The target is an LTD domain-containing protein from Armatimonadota.

Target sequence: MIRIVGVQRHESPQKEFILLQNQGSLRINLKGHVIASESAIANSDLSFAAHAFPDEALIPPGMYVLLSTGSGESRWTKTKEGALLYYAYMNRETPVWFHTNGAVHVLSLQHTYADRGPALLLR

Starting antibody Fv, numbered sequentially along each chain: VH: QVQLQQSGPRLVRPSQTLSLTCAISGDSITTGLVRWSWIRQSPSRGLEWLGRTFYFNSWNNDYAVSVKSRITVNPDTSRNQFTLQLNSVTPEDTALYYCARSSLLGPPHAFDYWGQGTLVTVSS VL: QSALTQPASVSGSPGQSITISCTGTSSDIGGGNYVTWYQQHPDKAPKVLLYYDNRRPSGVSSRFSGSKSGNTASLTISGLQAEDQADYHCSSPSLLTPYVFGGGTKLTVL

A model of the two together, with the target as the first chain:
Amino acid sequence: MIRIVGVQRHESPQKEFILLQNQGSLRINLKGHVIASESAIANSDLSFAAHAFPDEALIPPGMYVLLSTGSGESRWTKTKEGALLYYAYMNRETPVWFHTNGAVHVLSLQHTYADRGPALLLR
Amino acid sequence: QVQLQQSGPRLVRPSQTLSLTCAISGDSITTGLVRWSWIRQSPSRGLEWLGRTFYFNSWNNDYAVSVKSRITVNPDTSRNQFTLQLNSVTPEDTALYYCARSSLLGPPHAFDYWGQGTLVTVSS
Amino acid sequence: QSALTQPASVSGSPGQSITISCTGTSSDIGGGNYVTWYQQHPDKAPKVLLYYDNRRPSGVSSRFSGSKSGNTASLTISGLQAEDQADYHCSSPSLLTPYVFGGGTKLTVL
């Protein structure tokens, strides 16, 4: 499973990040995961203090994701020790986590119900 | 092999500034996602994390709320070391001071390398 | 102020098992945060004994094990030996400060 292993809050979005690790035994697709503050959940408002990963990135077991609040292009890197680290970006101009005092959560798809809408019945 | 070597005075008078230095060998102070902390230990309070410095795009600091108004942790990249400054000390600041390393990519939130310790006495 | 609570002392005879508790709140251990255990011999810096609640670094005996339930983590030492006599500290990240430590437990082996 993907777990938060570090949160660095900062007033500058370029210095603010969340560090995640795949602590499971299988590769995990980053797409379908959402990082949300406790306040976003409590207020039923995921428009600001939350991030849904659009990334089709397969994270190997034991490897990391760094979610920067700032701007940049998503990319794979290696640490000094040879571990894989995937950089992802929220592309925000202001800090997101800096003023949150509560927990930060990882949300993921538990169940998908696939259903066809009326438009799919047309041939 | 990572080694942390501490230096600094062992006696400080009340109201003065406590200053300690931690020299790093076997690692770089700018190593990504590695954090450099000061921790103190006293019989009455046990282990107490004071603050840290680390490099991520630029230098960053975090400080414990209990000392935030009085503490500064400064990196020195040219000497590969970092310092603790604690202003306006009182006898309550008498403790054994350690510098310590942690990595977010190793066992996170674990201090895997420690300095030798410096017993600082705050007394008139 | 908010520290993890440990017993001040524990004792046991060689060959016995002992358990040291570490109790926090929903802001740290109870929030699912990982617990680190340190062993500290006299005049030495603490050394990582367990991390991620129950994982042993290379070189740490399998006699040391950890568990966690609710707000409480536990360190168990089986087959107690004289060299296990030391201070033991727990720690966890917290919402209030990046690190909180327990008050420490002195283990006496007799």

All structures and outcomes here are computational predictions, and none comes from an assay.

## Heavy S58W and G106I

Predicted affinity for the mutant combining heavy S58W in CDR-H2 with G106I in CDR-H3 falls sharply. In the starting design, heavy Ser58 hydrogen-bonds to target Lys15, and heavy Gly106 grazes target Tyr64. The mutant cannot be placed reliably on the target. Crowding is a plausible cause, but neither mutation can be blamed alone, and the starting design remains the current lead.

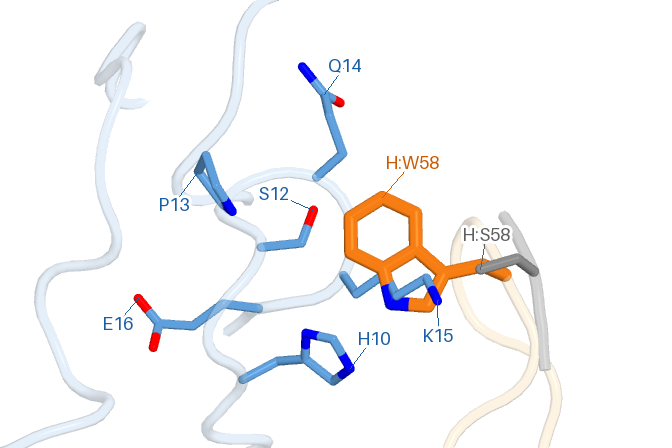
Heavy S58W laid onto the earlier pose, with the old side chain gray, the new one orange, and target residues, including Gln14 and Lys15, blue. Here and below, any dashes link polar atoms that lie close in one sampled model; a bond that most other predictions lack is treated as absent in the text.

## Heavy S58G

For heavy S58G, computed binding is up by a wide margin. The serine's hydrogen bond to target Lys15 disappears, and glycine only brushes that residue. The contacts do not explain the gain, although glycine may let the loop adopt a more favorable backbone shape. This mutant becomes the current lead.

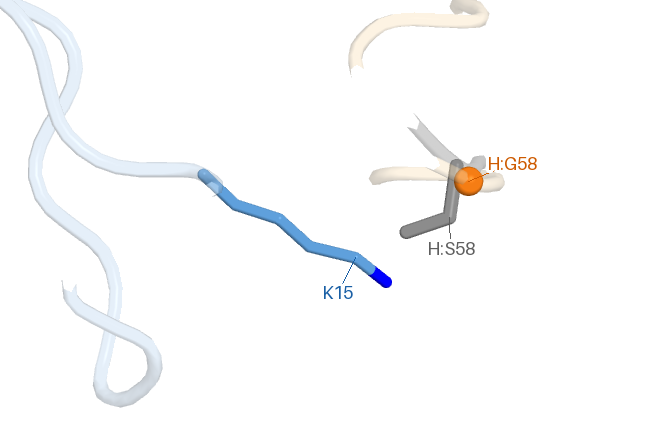
Heavy S58G beside target Lys15.

## Heavy N57D

The heavy N57D mutant and the current lead are predicted to bind about equally. In CDR-H2, the asparagine's hydrogen bond to the backbone of target Gln14 gives way to packing against that residue. Heavy Asp62 loses its bond to target Gln8, while heavy Leu33 and Leu104 gain hydrophobic contacts, which may compensate. The mutation is not retained.

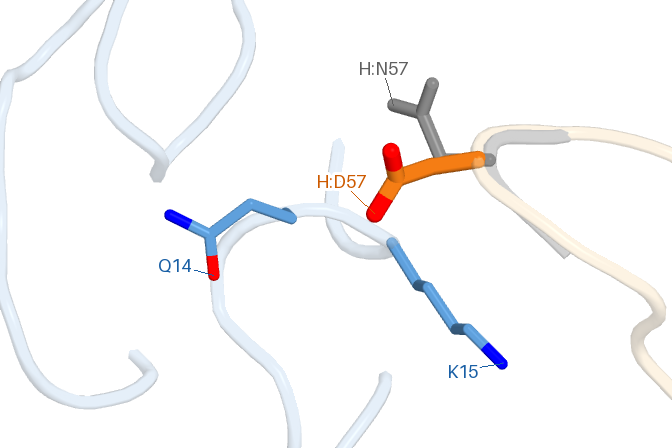
Heavy N57D with target Gln14 and Lys15.

## Heavy R35Y and F54L

In terms of modelled binding, heavy R35Y in CDR-H1 with F54L in CDR-H2 is a large improvement over the current lead. Heavy Tyr35 preserves the arginine's hydrogen bond to target Gln8 and also packs against it. Heavy Leu54 touches target Gln8, as the phenylalanine does, and additionally reaches target Phe17.

Nearby, heavy Leu33 gains contact with target Phe17 and Leu19, and heavy Asn60 with target His10. The pair seems to seat the heavy chain more closely on the target's strands, though the credit cannot be divided. Both mutations are carried forward.

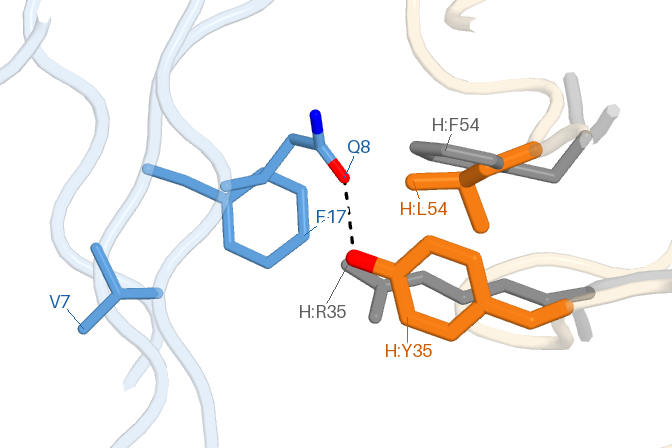
Heavy R35Y and F54L with target Val7, Gln8 and Phe17.

## Heavy F56L

Predicted affinity for the heavy F56L mutant drops steeply. Heavy Phe56, in CDR-H2, spans target Lys15, Phe17 and Leu66, whereas leucine reaches only Phe17. Heavy Tyr35 and Leu54 also stop packing against target Gln8. Hydrophobicity alone appears insufficient where a broad ring can bridge helix and strand residues, and the phenylalanine stays.

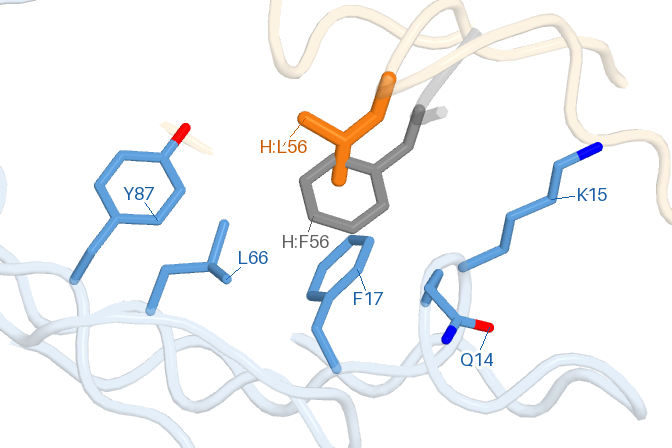
Heavy F56L among target Lys15, Phe17 and Leu66.

## Heavy Y35N

With heavy Y35N, expected binding is down substantially. Asparagine makes no lasting target contact, so the tyrosine's hydrogen bond and packing with target Gln8 are both lost, and heavy Leu54 disengages from target Gln8 and Phe17. A new bond from heavy Arg52 to target Gln8 does not rescue the mutant. Asparagine is polar but probably too short, and it is discarded.

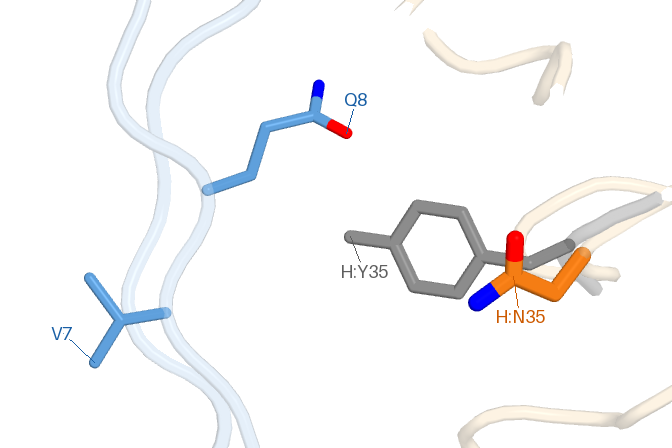
Heavy Y35N near target Val7 and Gln8.

## Heavy F56D

Against the current lead, the heavy F56D mutant is predicted to bind far more weakly. The ring's packing on target Lys15, Phe17 and Leu66 shrinks to a glancing contact with Phe17, and heavy Asn57 loses its bond to the backbone of target Gln14. Aspartate forms no salt bridge with target Lys15, and a small charged group likely suits this largely nonpolar patch poorly. The current lead stands.

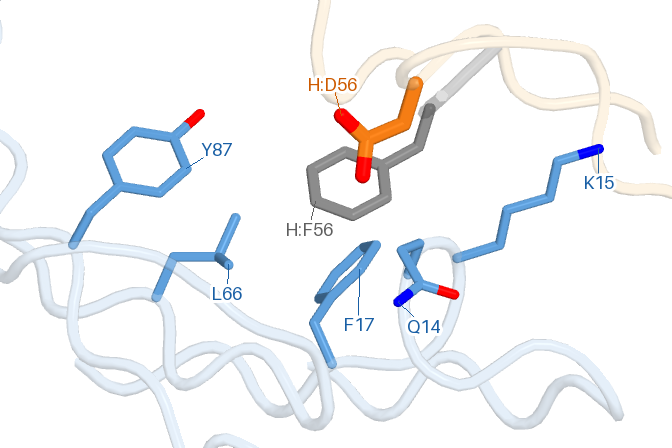
Heavy F56D with target Lys15, Phe17 and Leu66.

## Heavy L105V

In computed binding, heavy L105V in CDR-H3 is neither a gain nor a loss. Valine keeps the leucine's packing against target Tyr64 and Thr79, although the backbone hydrogen bond to Tyr64 is lost. Heavy Phe56 picks up target Tyr87, while heavy Leu33 releases target Leu66. Either aliphatic side chain appears adequate, and leucine is kept.

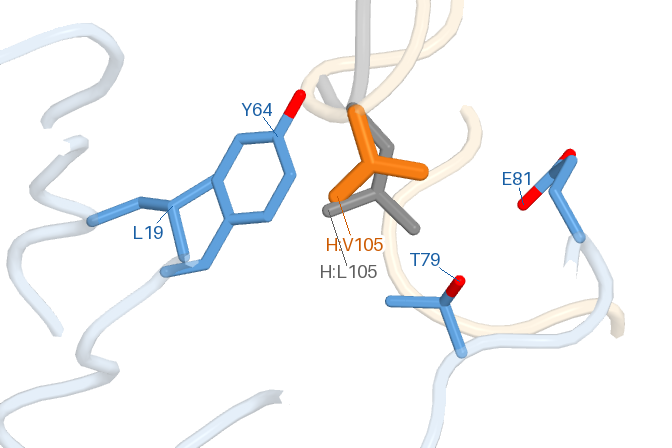
Heavy L105V with target Leu19, Tyr64 and Thr79.

## Heavy L54V

Predicted affinity for the heavy L54V mutant goes down. Leucine rests against target Gln8 and Phe17, but valine only skims Gln8. That glutamine also loses its packing with heavy Tyr35 and its hydrogen bond with heavy Asp62. The shorter side chain probably leaves this site underfilled, and the mutation is dropped.

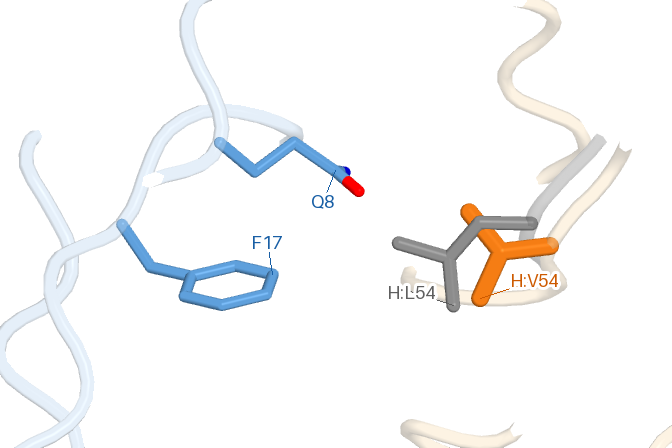
Heavy L54V beside target Gln8 and Phe17.

## Heavy G58M

For heavy G58M, modelled binding is sharply down. Methionine packs against target Lys15, which glycine scarcely reaches, so lost contact is not the explanation. Since glycine also outperforms serine, the position may need backbone freedom or have little room for a side chain. Glycine remains.

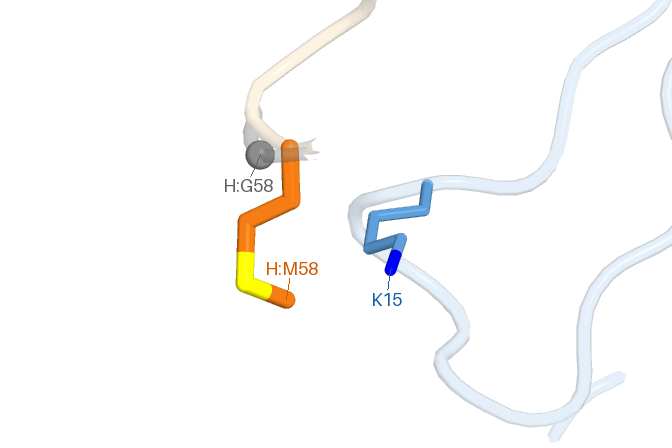
Heavy G58M next to target Lys15.

## Heavy L104R

The heavy L104R mutant is expected to bind much more weakly than the current lead. This CDR-H3 leucine lies on target Phe17 and Leu19, while arginine retains only Leu19, which in turn loses contact with heavy Leu33. Placing a charge against these nonpolar strand residues probably carries a desolvation cost, and the mutation is not kept.

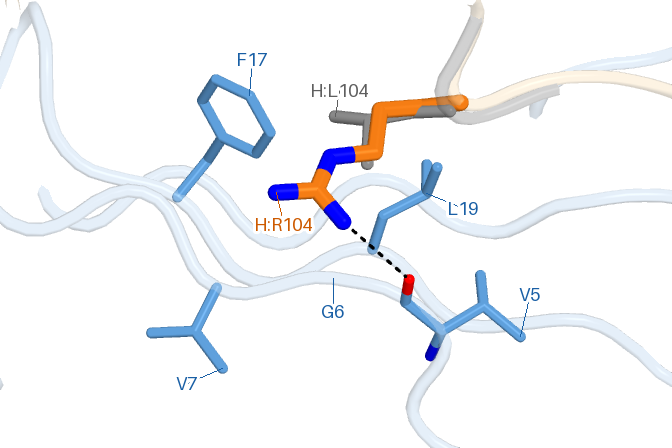
Heavy L104R with target Gly6, Phe17 and Leu19.

## Heavy Y35F and L105V

In terms of predicted binding, heavy Y35F with L105V is a step backward. Heavy Phe35 still packs against target Gln8 but cannot hydrogen-bond to it. Heavy Val105 again contacts target Tyr64 and Thr79 without the backbone bond. Because L105V alone is about neutral, the missing tyrosine hydroxyl is the likelier cause. Neither mutation is adopted.

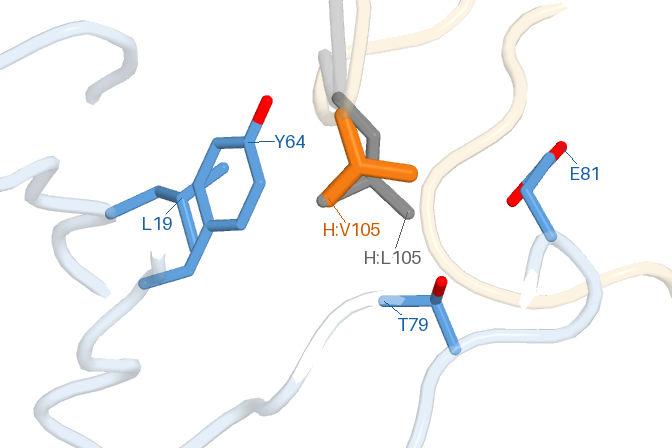
Heavy L105V in the double mutant, with target Tyr64 and Thr79.

## Heavy Y35I

Computed affinity for the heavy Y35I mutant falls far below that of the current lead. Isoleucine has no persistent contact with the target, forfeiting the tyrosine's hold on target Gln8. Heavy Leu54 also leaves that glutamine, and heavy Asn60 leaves target His10. A branched aliphatic group seems to lack both the reach and the polar tip of tyrosine, which is retained.

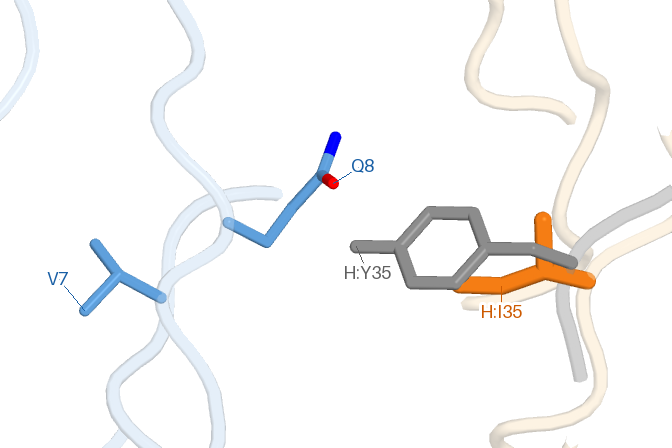
Heavy Y35I near target Val7 and Gln8.

## Heavy Y35N and P108W

For heavy Y35N with P108W, predicted binding is greatly reduced. In CDR-H3, heavy Pro108 touches target Val5, whereas tryptophan spreads over target Gly6, Val7, Phe17 and Leu19. Heavy Asn35 again fails to engage target Gln8, and heavy Leu54 loses its packing. The tryptophan does not rescue Y35N, but its effect alone is unknown. Both mutations are set aside.

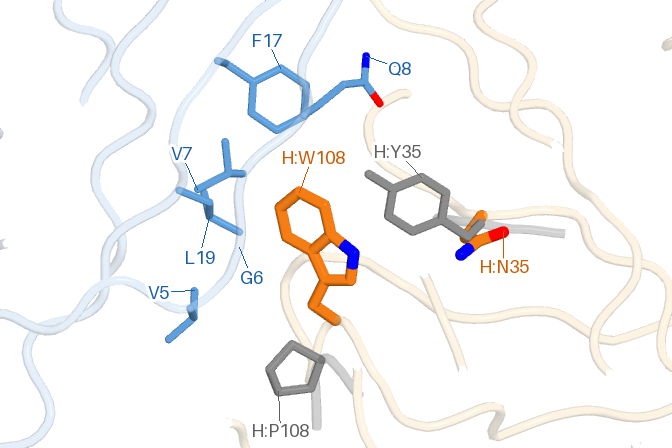
Heavy P108W and Y35N with target Val5 through Gln8, Phe17 and Leu19.

## Heavy G32L

Compared with the current lead, the heavy G32L mutant is predicted to bind more tightly. The CDR-H1 glycine has no stable target contact, while leucine lightly touches target Leu85 and Tyr87. Extra cover for these hydrophobic strand residues may help, although such faint contacts are an incomplete explanation. This mutant becomes the current lead.

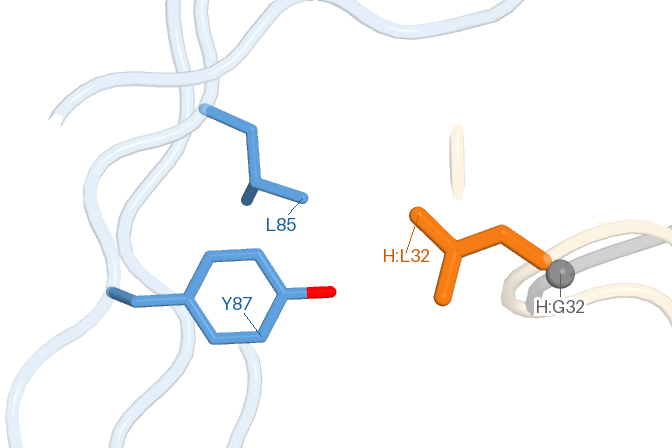
Heavy G32L beside target Leu85 and Tyr87.

## Light G32L and Y34L

In modelled binding, light G32L with Y34L in CDR-L1 is about level with the current lead. The backbone of light Gly32 hydrogen-bonds to target Arg3, and light Tyr34 bonds to target Arg3 and Gln23 while packing against the arginine. Neither leucine maintains a target contact. These polar interactions may contribute little net energy, perhaps because water can replace them. The mutations are not carried forward.

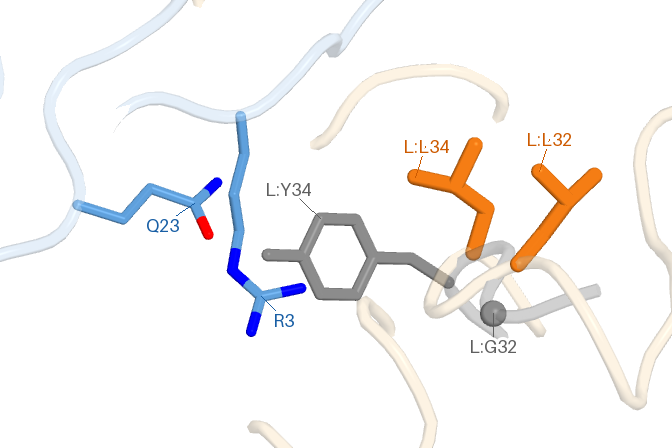
Light Y34L and G32L with target Arg3 and Gln23.

## The resulting design

The best design carries heavy G32L, R35Y, F54L and S58G, and is predicted to bind far better than the start, with a confidently modelled interface.

Final sequence: VH: QVQLQQSGPRLVRPSQTLSLTCAISGDSITTLLVYWSWIRQSPSRGLEWLGRTLYFNGWNNDYAVSVKSRITVNPDTSRNQFTLQLNSVTPEDTALYYCARSSLLGPPHAFDYWGQGTLVTVSS VL: QSALTQPASVSGSPGQSITISCTGTSSDIGGGNYVTWYQQHPDKAPKVLLYYDNRRPSGVSSRFSGSKSGNTASLTISGLQAEDQADYHCSSPSLLTPYVFGGGTKLTVL

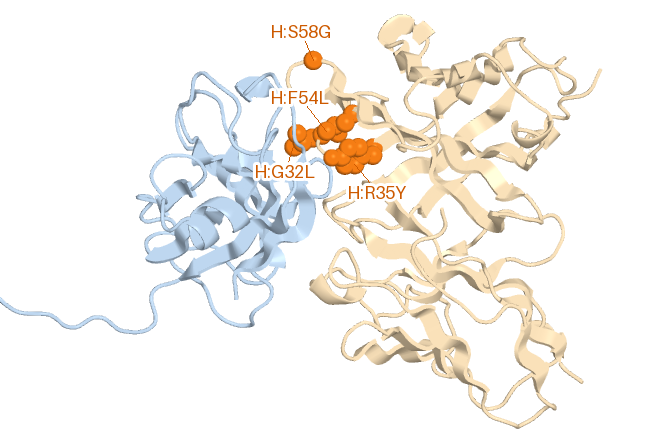
The whole final complex, with the target pale blue, the antibody pale orange and the side chains that differ from the start as orange spheres.

The predictions favor a heavy-chain interface centered on target Gln8 and the hydrophobic surface of target Phe17, Leu19 and Leu66. Heavy position 35 does best with tyrosine, which offers the glutamine both a ring and a hydroxyl. The hydrophobic surface is best served by an aromatic ring at heavy 56 and leucines at heavy 54 and 104. Glycine is preferred at heavy 58, and leucine improves on glycine at heavy 32.

There is latitude at heavy 57 for asparagine or aspartate, at heavy 105 for leucine or valine, and at light 32 and 34 for a pair of leucines. The predictions argue against adding a side chain at heavy 58, shortening those at heavy 35, 54 or 56, and bringing charge onto the hydrophobic surface through heavy 56 or 104.